Nanobody designs against a Rubrobacteraceae DUF2267 domain-containing protein

Target sequence: MQYEEFIDRVQQRAGLDSFSEAEETTQAVLTTLGEYLVGGEGLDLASQLPQGLAEHLRREPPDRPMIYSFPDFLQEIGEREGVNTDEASAHAHAVVSVLQEAVSEGEMDDVRRQFPSEFDPLFD

Starting nanobody, numbered sequentially along the chain: QVQLVESGGGLVQAGGSLRLSCAASGITSRIRVVAWYRQDPGKQRALVARIYRSGSTEYDDSVKGRFTISRDNAKNTVHLQMNSLKPEDTAVYYCNARLFLEREDYWGQGTQVTVSS

Here is the predicted structure of the unmutated complex.
């Protein structure tokens, strides 16, 4: 899936007013997702995405805090893109739904296994 | 260098009003969240009010209906309108901001609010 198609699908599913807003939402979600992934899983996922998306999954900040709960995960996304947690929840679901269409089923299964069951709504 | 400058603090009688302002400078990326925190002596800073880029707001229960946070995009400022002030509202109030994708929060120096009975 090409960069522009990924962003277009996010824009439509999240109900965002512009391509630029969908880019920012996508960046916030993928950056937060990548911080949660360990063991090189972020790099494996990034290998199946175009450059403008892949770079958000390659970050490893030196003093990353642990994200322990699904509400905290959504709150972090919202703080990064500037929306409340309810809006962030809808945006995260939209981005992950497009991600599941863009990457292999095996890779998405590996990603899902790193999250406790309270995160299941993110992948549905 | 991002700098936040608070103003509008001072001494006021109970039942009175104050308007706090937070002006941001040195901004090279977009401000996503601005908040007001308060600090009582010997305590951790506590959230008072928050405003998101989307326009959504959140308030501590103790200030709902009395305080209003708002943005002035033309002046790149955020305000906290504090009405029906009580002695319990006495604290140092801090402006806090978060920029797009940054992990780091920025803090002002704080402004004293003192509510006398």

All structures and binding effects described here come from computation rather than measurement.

The first design swaps R103M in CDR3, and predicted affinity is far lower. The binder's Arg103 sits near the target's Arg80, so removing its charge might look helpful, yet the methionine version has no reliable binding pose. The starting contacts do not explain the loss.

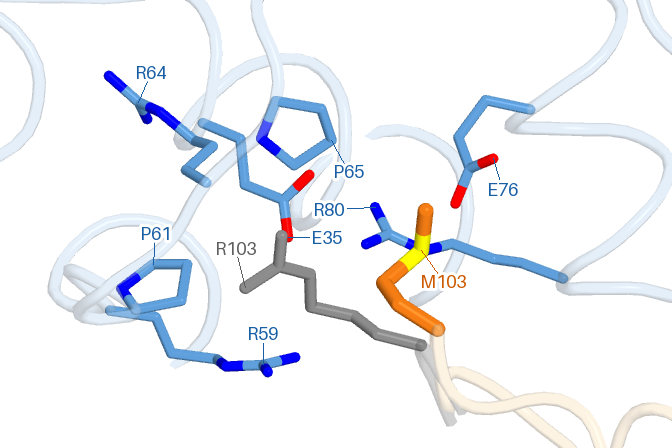
R103M laid onto the earlier pose near target Glu35, Glu76 and Arg80, with the old side chain gray, the new one orange and target residues blue. The close-ups each come from a single predicted structure, whose polar contacts are dashed; some don't hold up in repeat predictions, and the text doesn't count them.

With R32Q+F100R, the modelled interaction gets weaker. In CDR1, Arg32 forms a salt bridge with the target's Glu24 and rests against Glu81 and Gly82, whereas glutamine keeps only the Gly82 contact. In CDR3, arginine replaces Phe100's packing against target Glu24 and Gln27 with a salt bridge to Glu24. The binder's Arg50 also pairs with target Glu79, but the new charge pairs apparently do not make up for what is lost.

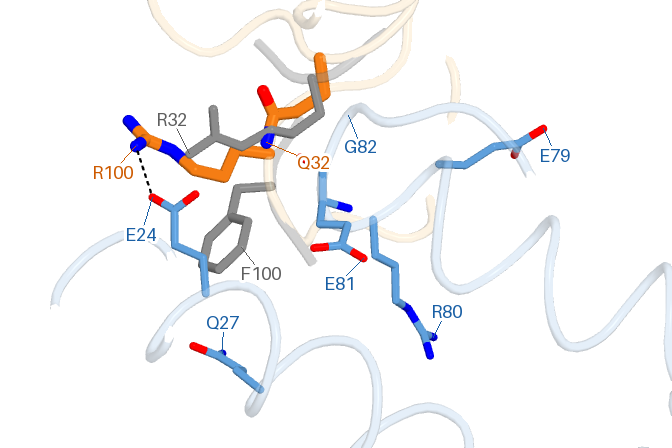
R32Q+F100R with target Glu24, Gln27, Glu81 and Gly82.

Y52D in CDR2 makes the modelled interface deteriorate sharply, leaving no dependable pose. Tyr52 lies against the target loop of Gly82, Val83 and Asn84. Aspartate probably covers too little of that loop, and it brings negative charge to an already acidic surface.

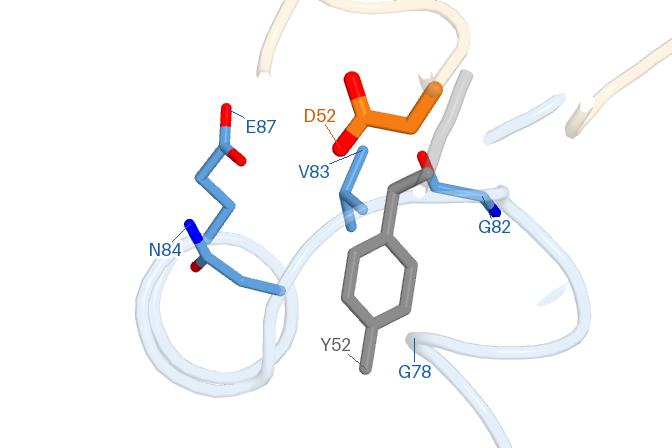
Y52D beside target Gly82, Val83 and Asn84.

Predicted affinity is much lower with R30Y in CDR1. Arg30 makes a salt bridge to the target's Glu24, which neutral tyrosine cannot reproduce, and the variant cannot be placed on the target with any certainty.

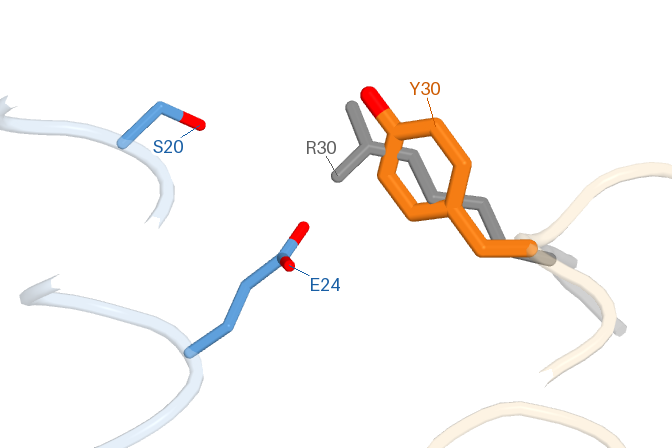
R30Y near target Ser20 and Glu24.

R103Y greatly weakens the modelled interaction. Like methionine, tyrosine removes the like-charge pairing with target Arg80 and yields no trustworthy pose. The binder's arginine may be useful for its attraction to the acidic surroundings, despite that one positive neighbour.

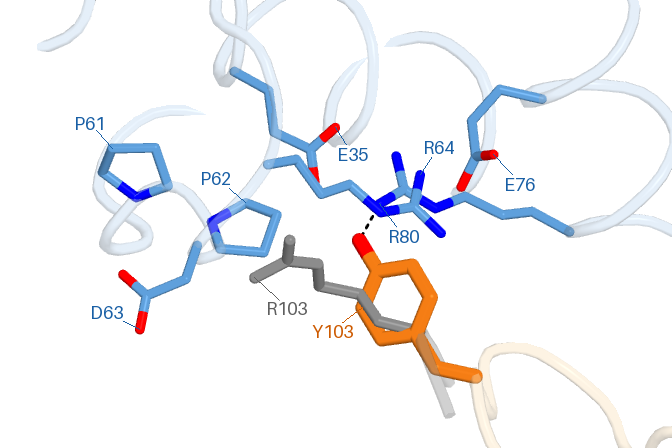
R103Y among target Glu35, Arg64, Glu76 and Arg80.

For R30L, predicted affinity is far lower. Leucine cannot pair with the target's Glu24 either, and no settled pose emerges. Since aromatic and aliphatic replacements fare alike, positive charge is probably what this position contributes to the starting design.

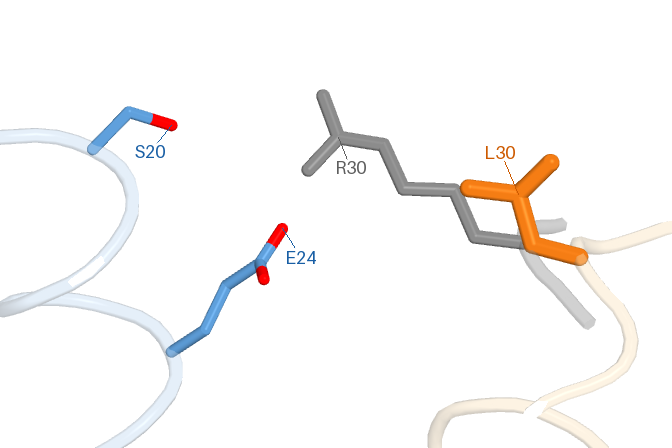
R30L with target Ser20 and Glu24.

The modelled interface deteriorates badly under S56Y+R98Y, and the pose becomes uncertain. Ser56 in CDR2 hydrogen-bonds to the target's Asn84 and Glu87, while Arg98 in CDR3 forms salt bridges with Glu76 and Glu79. Tyrosine may be too bulky for the first site and lacks the charge for the second, but their effects cannot be separated.

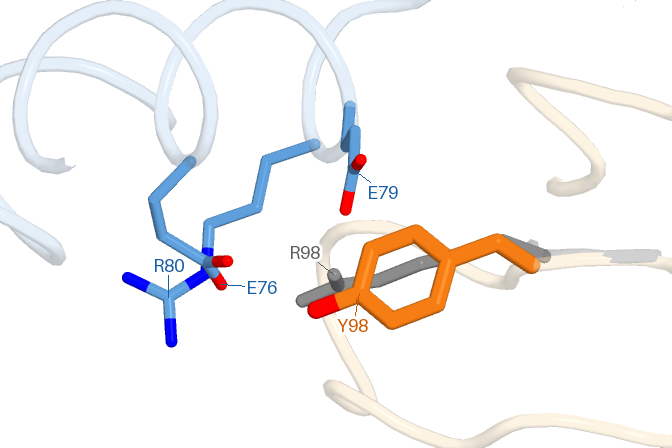
R98Y laid onto the earlier pose, with target Glu76, Glu79 and Arg80.

S56L+F100Q gives a much weaker modelled interaction, with no convincing pose. Leucine has no hydroxyl to take over Ser56's hydrogen bonds, and glutamine lacks the ring that Phe100 lays against target Glu24 and Gln27. Either swap, or both, could be responsible.

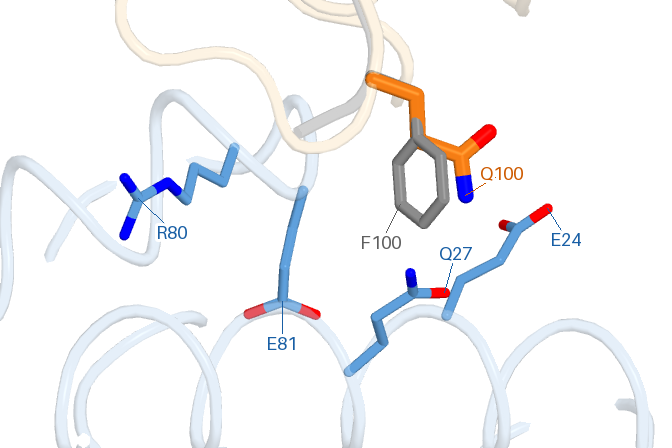
F100Q beside target Glu24 and Gln27.

With E104P in CDR3, predicted affinity is higher, and this design becomes the current lead. Neither glutamate nor proline holds a lasting contact with the target, and the backbone hydrogen bond between binder Leu101 and target Arg80 is actually lost. The benefit is presumably indirect: proline may stiffen the loop, and it removes a negative charge from a binder approaching an acidic surface.

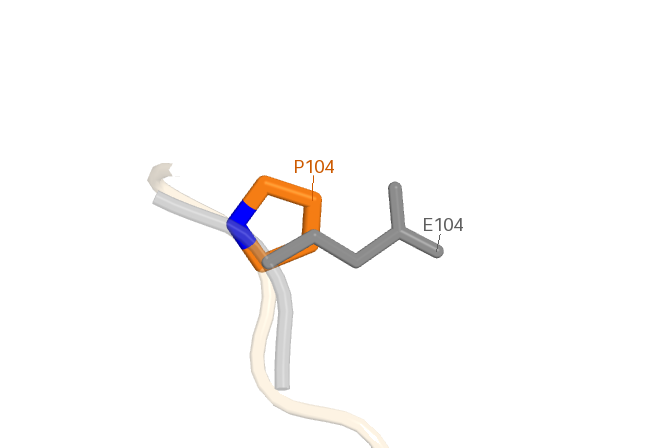
E104P, with no target residue near enough to draw.

Adding R32N+L101F to the current lead weakens the modelled interaction. Asn32 hydrogen-bonds to the backbone of target Glu79 and Arg80 and still touches Gly82, but gives up arginine's salt bridge to Glu24 and its packing against Glu81. In CDR3, Phe101 keeps leucine's contacts with target Gln27, Thr31 and Arg80 but loses Ala28, while the binder's Phe100 comes away from Gln27. Binder Arg30, whose bridge to Glu24 is absent in the current lead, regains it, apparently without offsetting these losses.

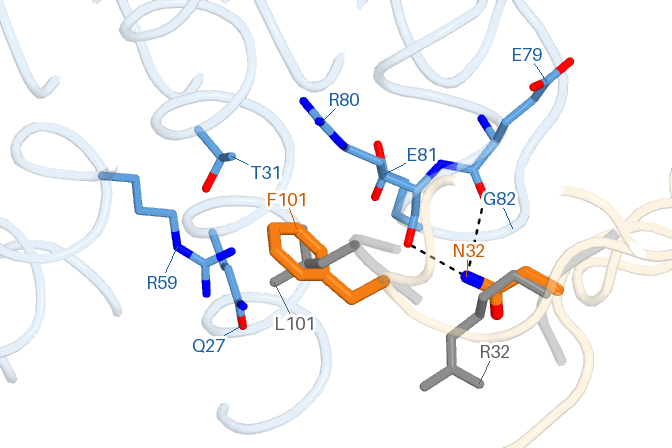
R32N+L101F with target Gln27, Thr31, Glu79, Arg80 and Gly82.

R53K in CDR2 improves the modelled interface and joins E104P in the current lead. Arg53, which by now pairs with target Glu24, also lies against Gly82 and shares a backbone hydrogen bond with it. Lysine keeps the Gly82 contacts but shows no salt bridge here, and the backbone bond from binder Leu101 to target Arg80 returns. The slimmer side chain may let the loops settle better.

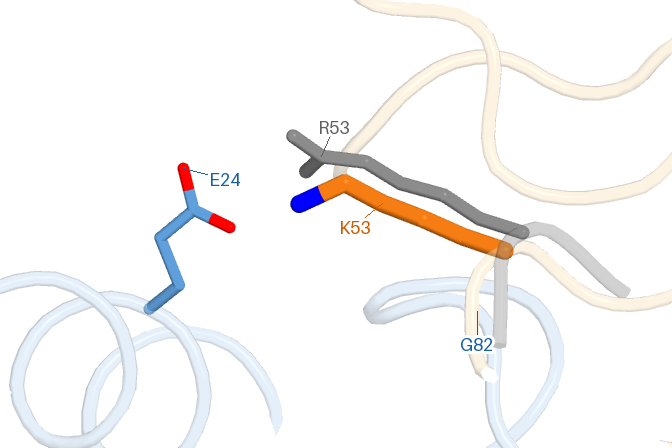
R53K near target Glu24 and Gly82.

Predicted affinity is much lower after F100I. Isoleucine still touches the target's Glu24 but no longer reaches Gln27. A flat ring probably spans these neighbouring helix residues better than a short, branched side chain, so being hydrophobic does not seem to be enough.

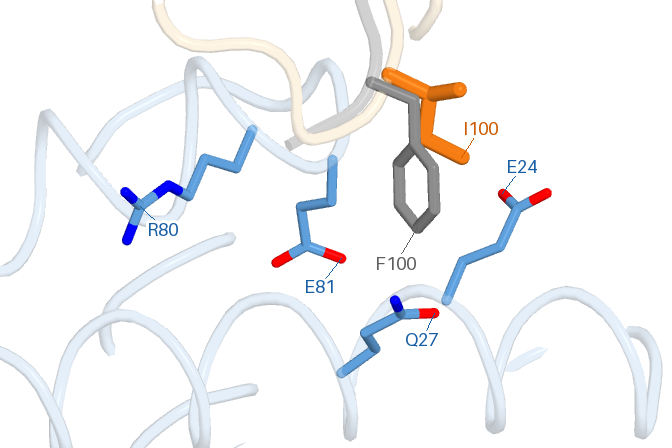
F100I with target Glu24 and Gln27.

The modelled interaction also gets far weaker with L101W. Leucine fits against target Gln27 and Ala28, with its backbone bonded to Arg80. Tryptophan keeps Gln27 and reaches Thr31 and Arg59, but loses both Ala28 and the backbone bond. Phenylalanine also lost Ala28, suggesting that large rings cannot sit as close to this helix.

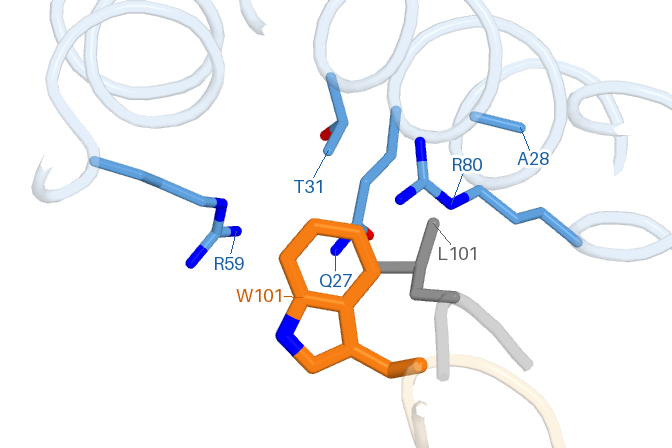
L101W among target Gln27, Ala28, Thr31, Arg59 and Arg80.

T28V+D105S raises predicted affinity, and both swaps are carried into the current lead. Neither position 28 in CDR1 nor position 105 in CDR3 touches the target consistently, before or after, so their contacts offer no explanation. Removing another acidic residue could help, as could a shift in loop shape, but neither swap is tested alone.

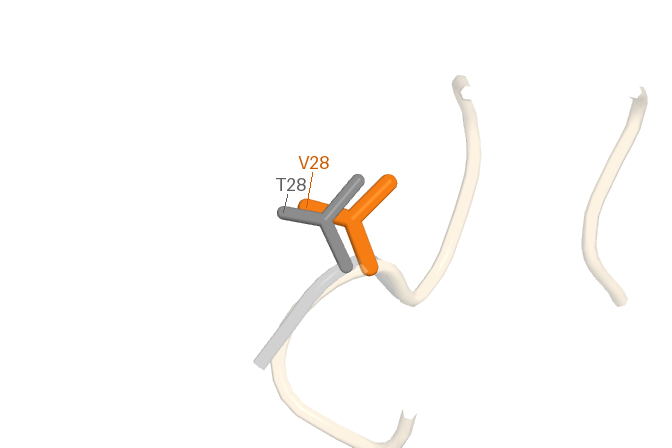
T28V, with no target residue within drawing range.

K53N leaves predicted affinity essentially unchanged, and the current lead keeps lysine. Lys53 does form a salt bridge with target Glu24 in this background. Asparagine drops it while preserving the packing and backbone hydrogen bond at Gly82. Together with R53K, this suggests that the main chain matters more here than the charge.

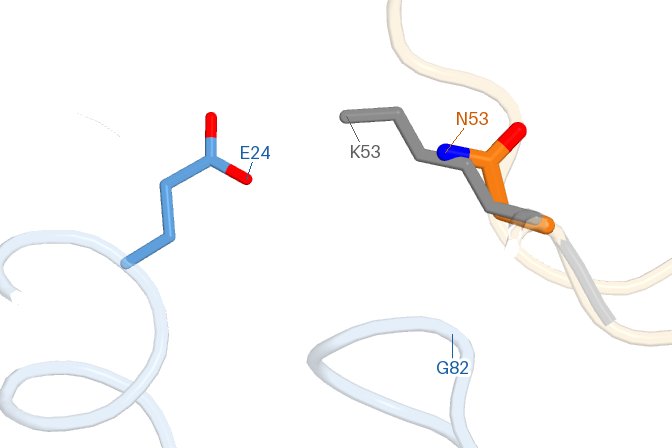
K53N beside target Glu24 and Gly82.

Under E58S+R103Y, the modelled interface deteriorates. Glu58 in CDR2 only grazes the target's Asn84, and serine makes no lasting contact. In the current lead, Arg103 forms a salt bridge with target Glu35 and rests on Met66. Tyrosine trades these for packing against Arg64, while binder Leu101 gains contact with Arg80. The lost bridge is a likely cause, in keeping with the earlier swaps at 103, though E58S may contribute.

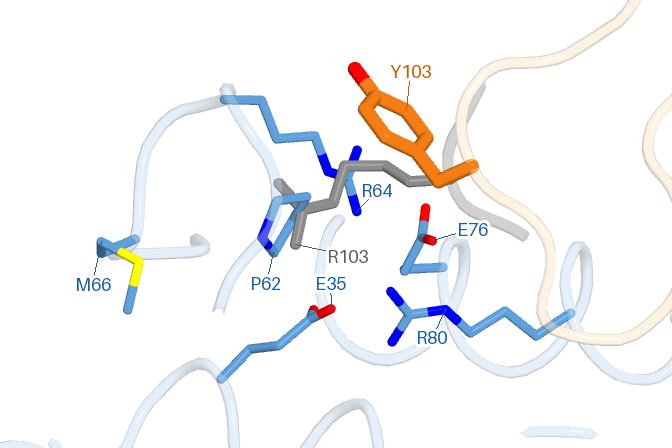
R103Y with target Glu35, Arg64, Met66 and Arg80.

V33G+R50P lowers predicted affinity. Val33 in CDR1 rests against the target's Glu79, and Arg50 in CDR2 forms a salt bridge with the same residue. Glycine merely brushes Gly82, and proline has no sustained contact. The binder's Arg32 also leaves Gly82, and its Ser54 loses a backbone bond to Gly82 and packing against Val83. The pair seems to loosen the hold on the whole target loop.

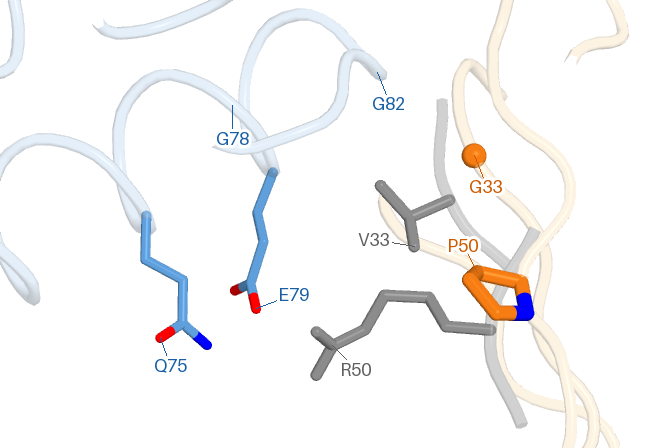
V33G+R50P near target Glu79 and Gly82.

The best design overall carries T28V+R53K+E104P+D105S, and its predicted affinity is far higher than that of the starting nanobody, with a confidently modelled interface.

Final sequence: QVQLVESGGGLVQAGGSLRLSCAASGIVSRIRVVAWYRQDPGKQRALVARIYKSGSTEYDDSVKGRFTISRDNAKNTVHLQMNSLKPEDTAVYYCNARLFLERPSYWGQGTQVTVSS

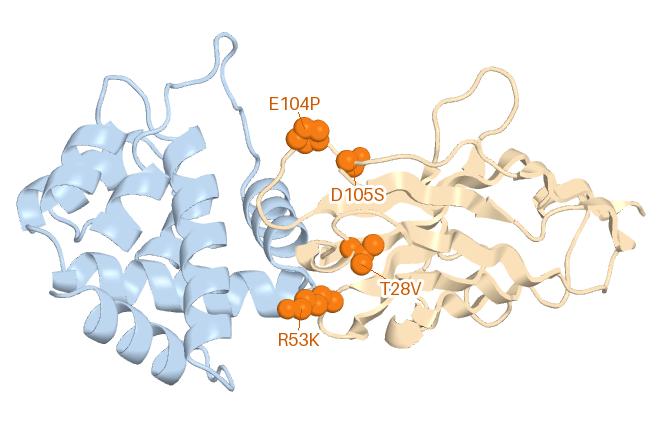
The final complex, with the target pale blue, the binder pale orange and the side chains that differ from the start as orange spheres.

The predictions favor a binder that meets the target's helical glutamates with positive side chains: Arg32 at Glu24, Arg50 at Glu79, Arg98 at Glu76 and Glu79, and Arg103 at Glu35. Support is most direct for Arg103, since the others are changed only in paired swaps. Arg30 is also worth keeping, as replacing it is very costly in the starting design, although its salt bridge is absent from the final model.

Shape matters alongside charge. The predictions favor an aromatic Phe100 across target Glu24 and Gln27, a compact Leu101 against Gln27 and Ala28, and Tyr52 over the loop from Gly82 to Asn84. Binder positions 53 and 54 hold Gly82 through their backbones, with lysine or asparagine serving about equally at 53. The small, polar Ser54 and Ser56 supply hydrogen bonds to target Glu87, with Ser56 also reaching Asn84, and Val33 adds packing at Glu79.

The models argue against neutralising Arg30 or Arg103, putting aspartate at 52, removing the ring at 100 or placing a large ring at 101. They favor keeping this contact surface intact and making conservative or peripheral swaps, including ones that remove acidic CDR3 residues with no steady hold on the target.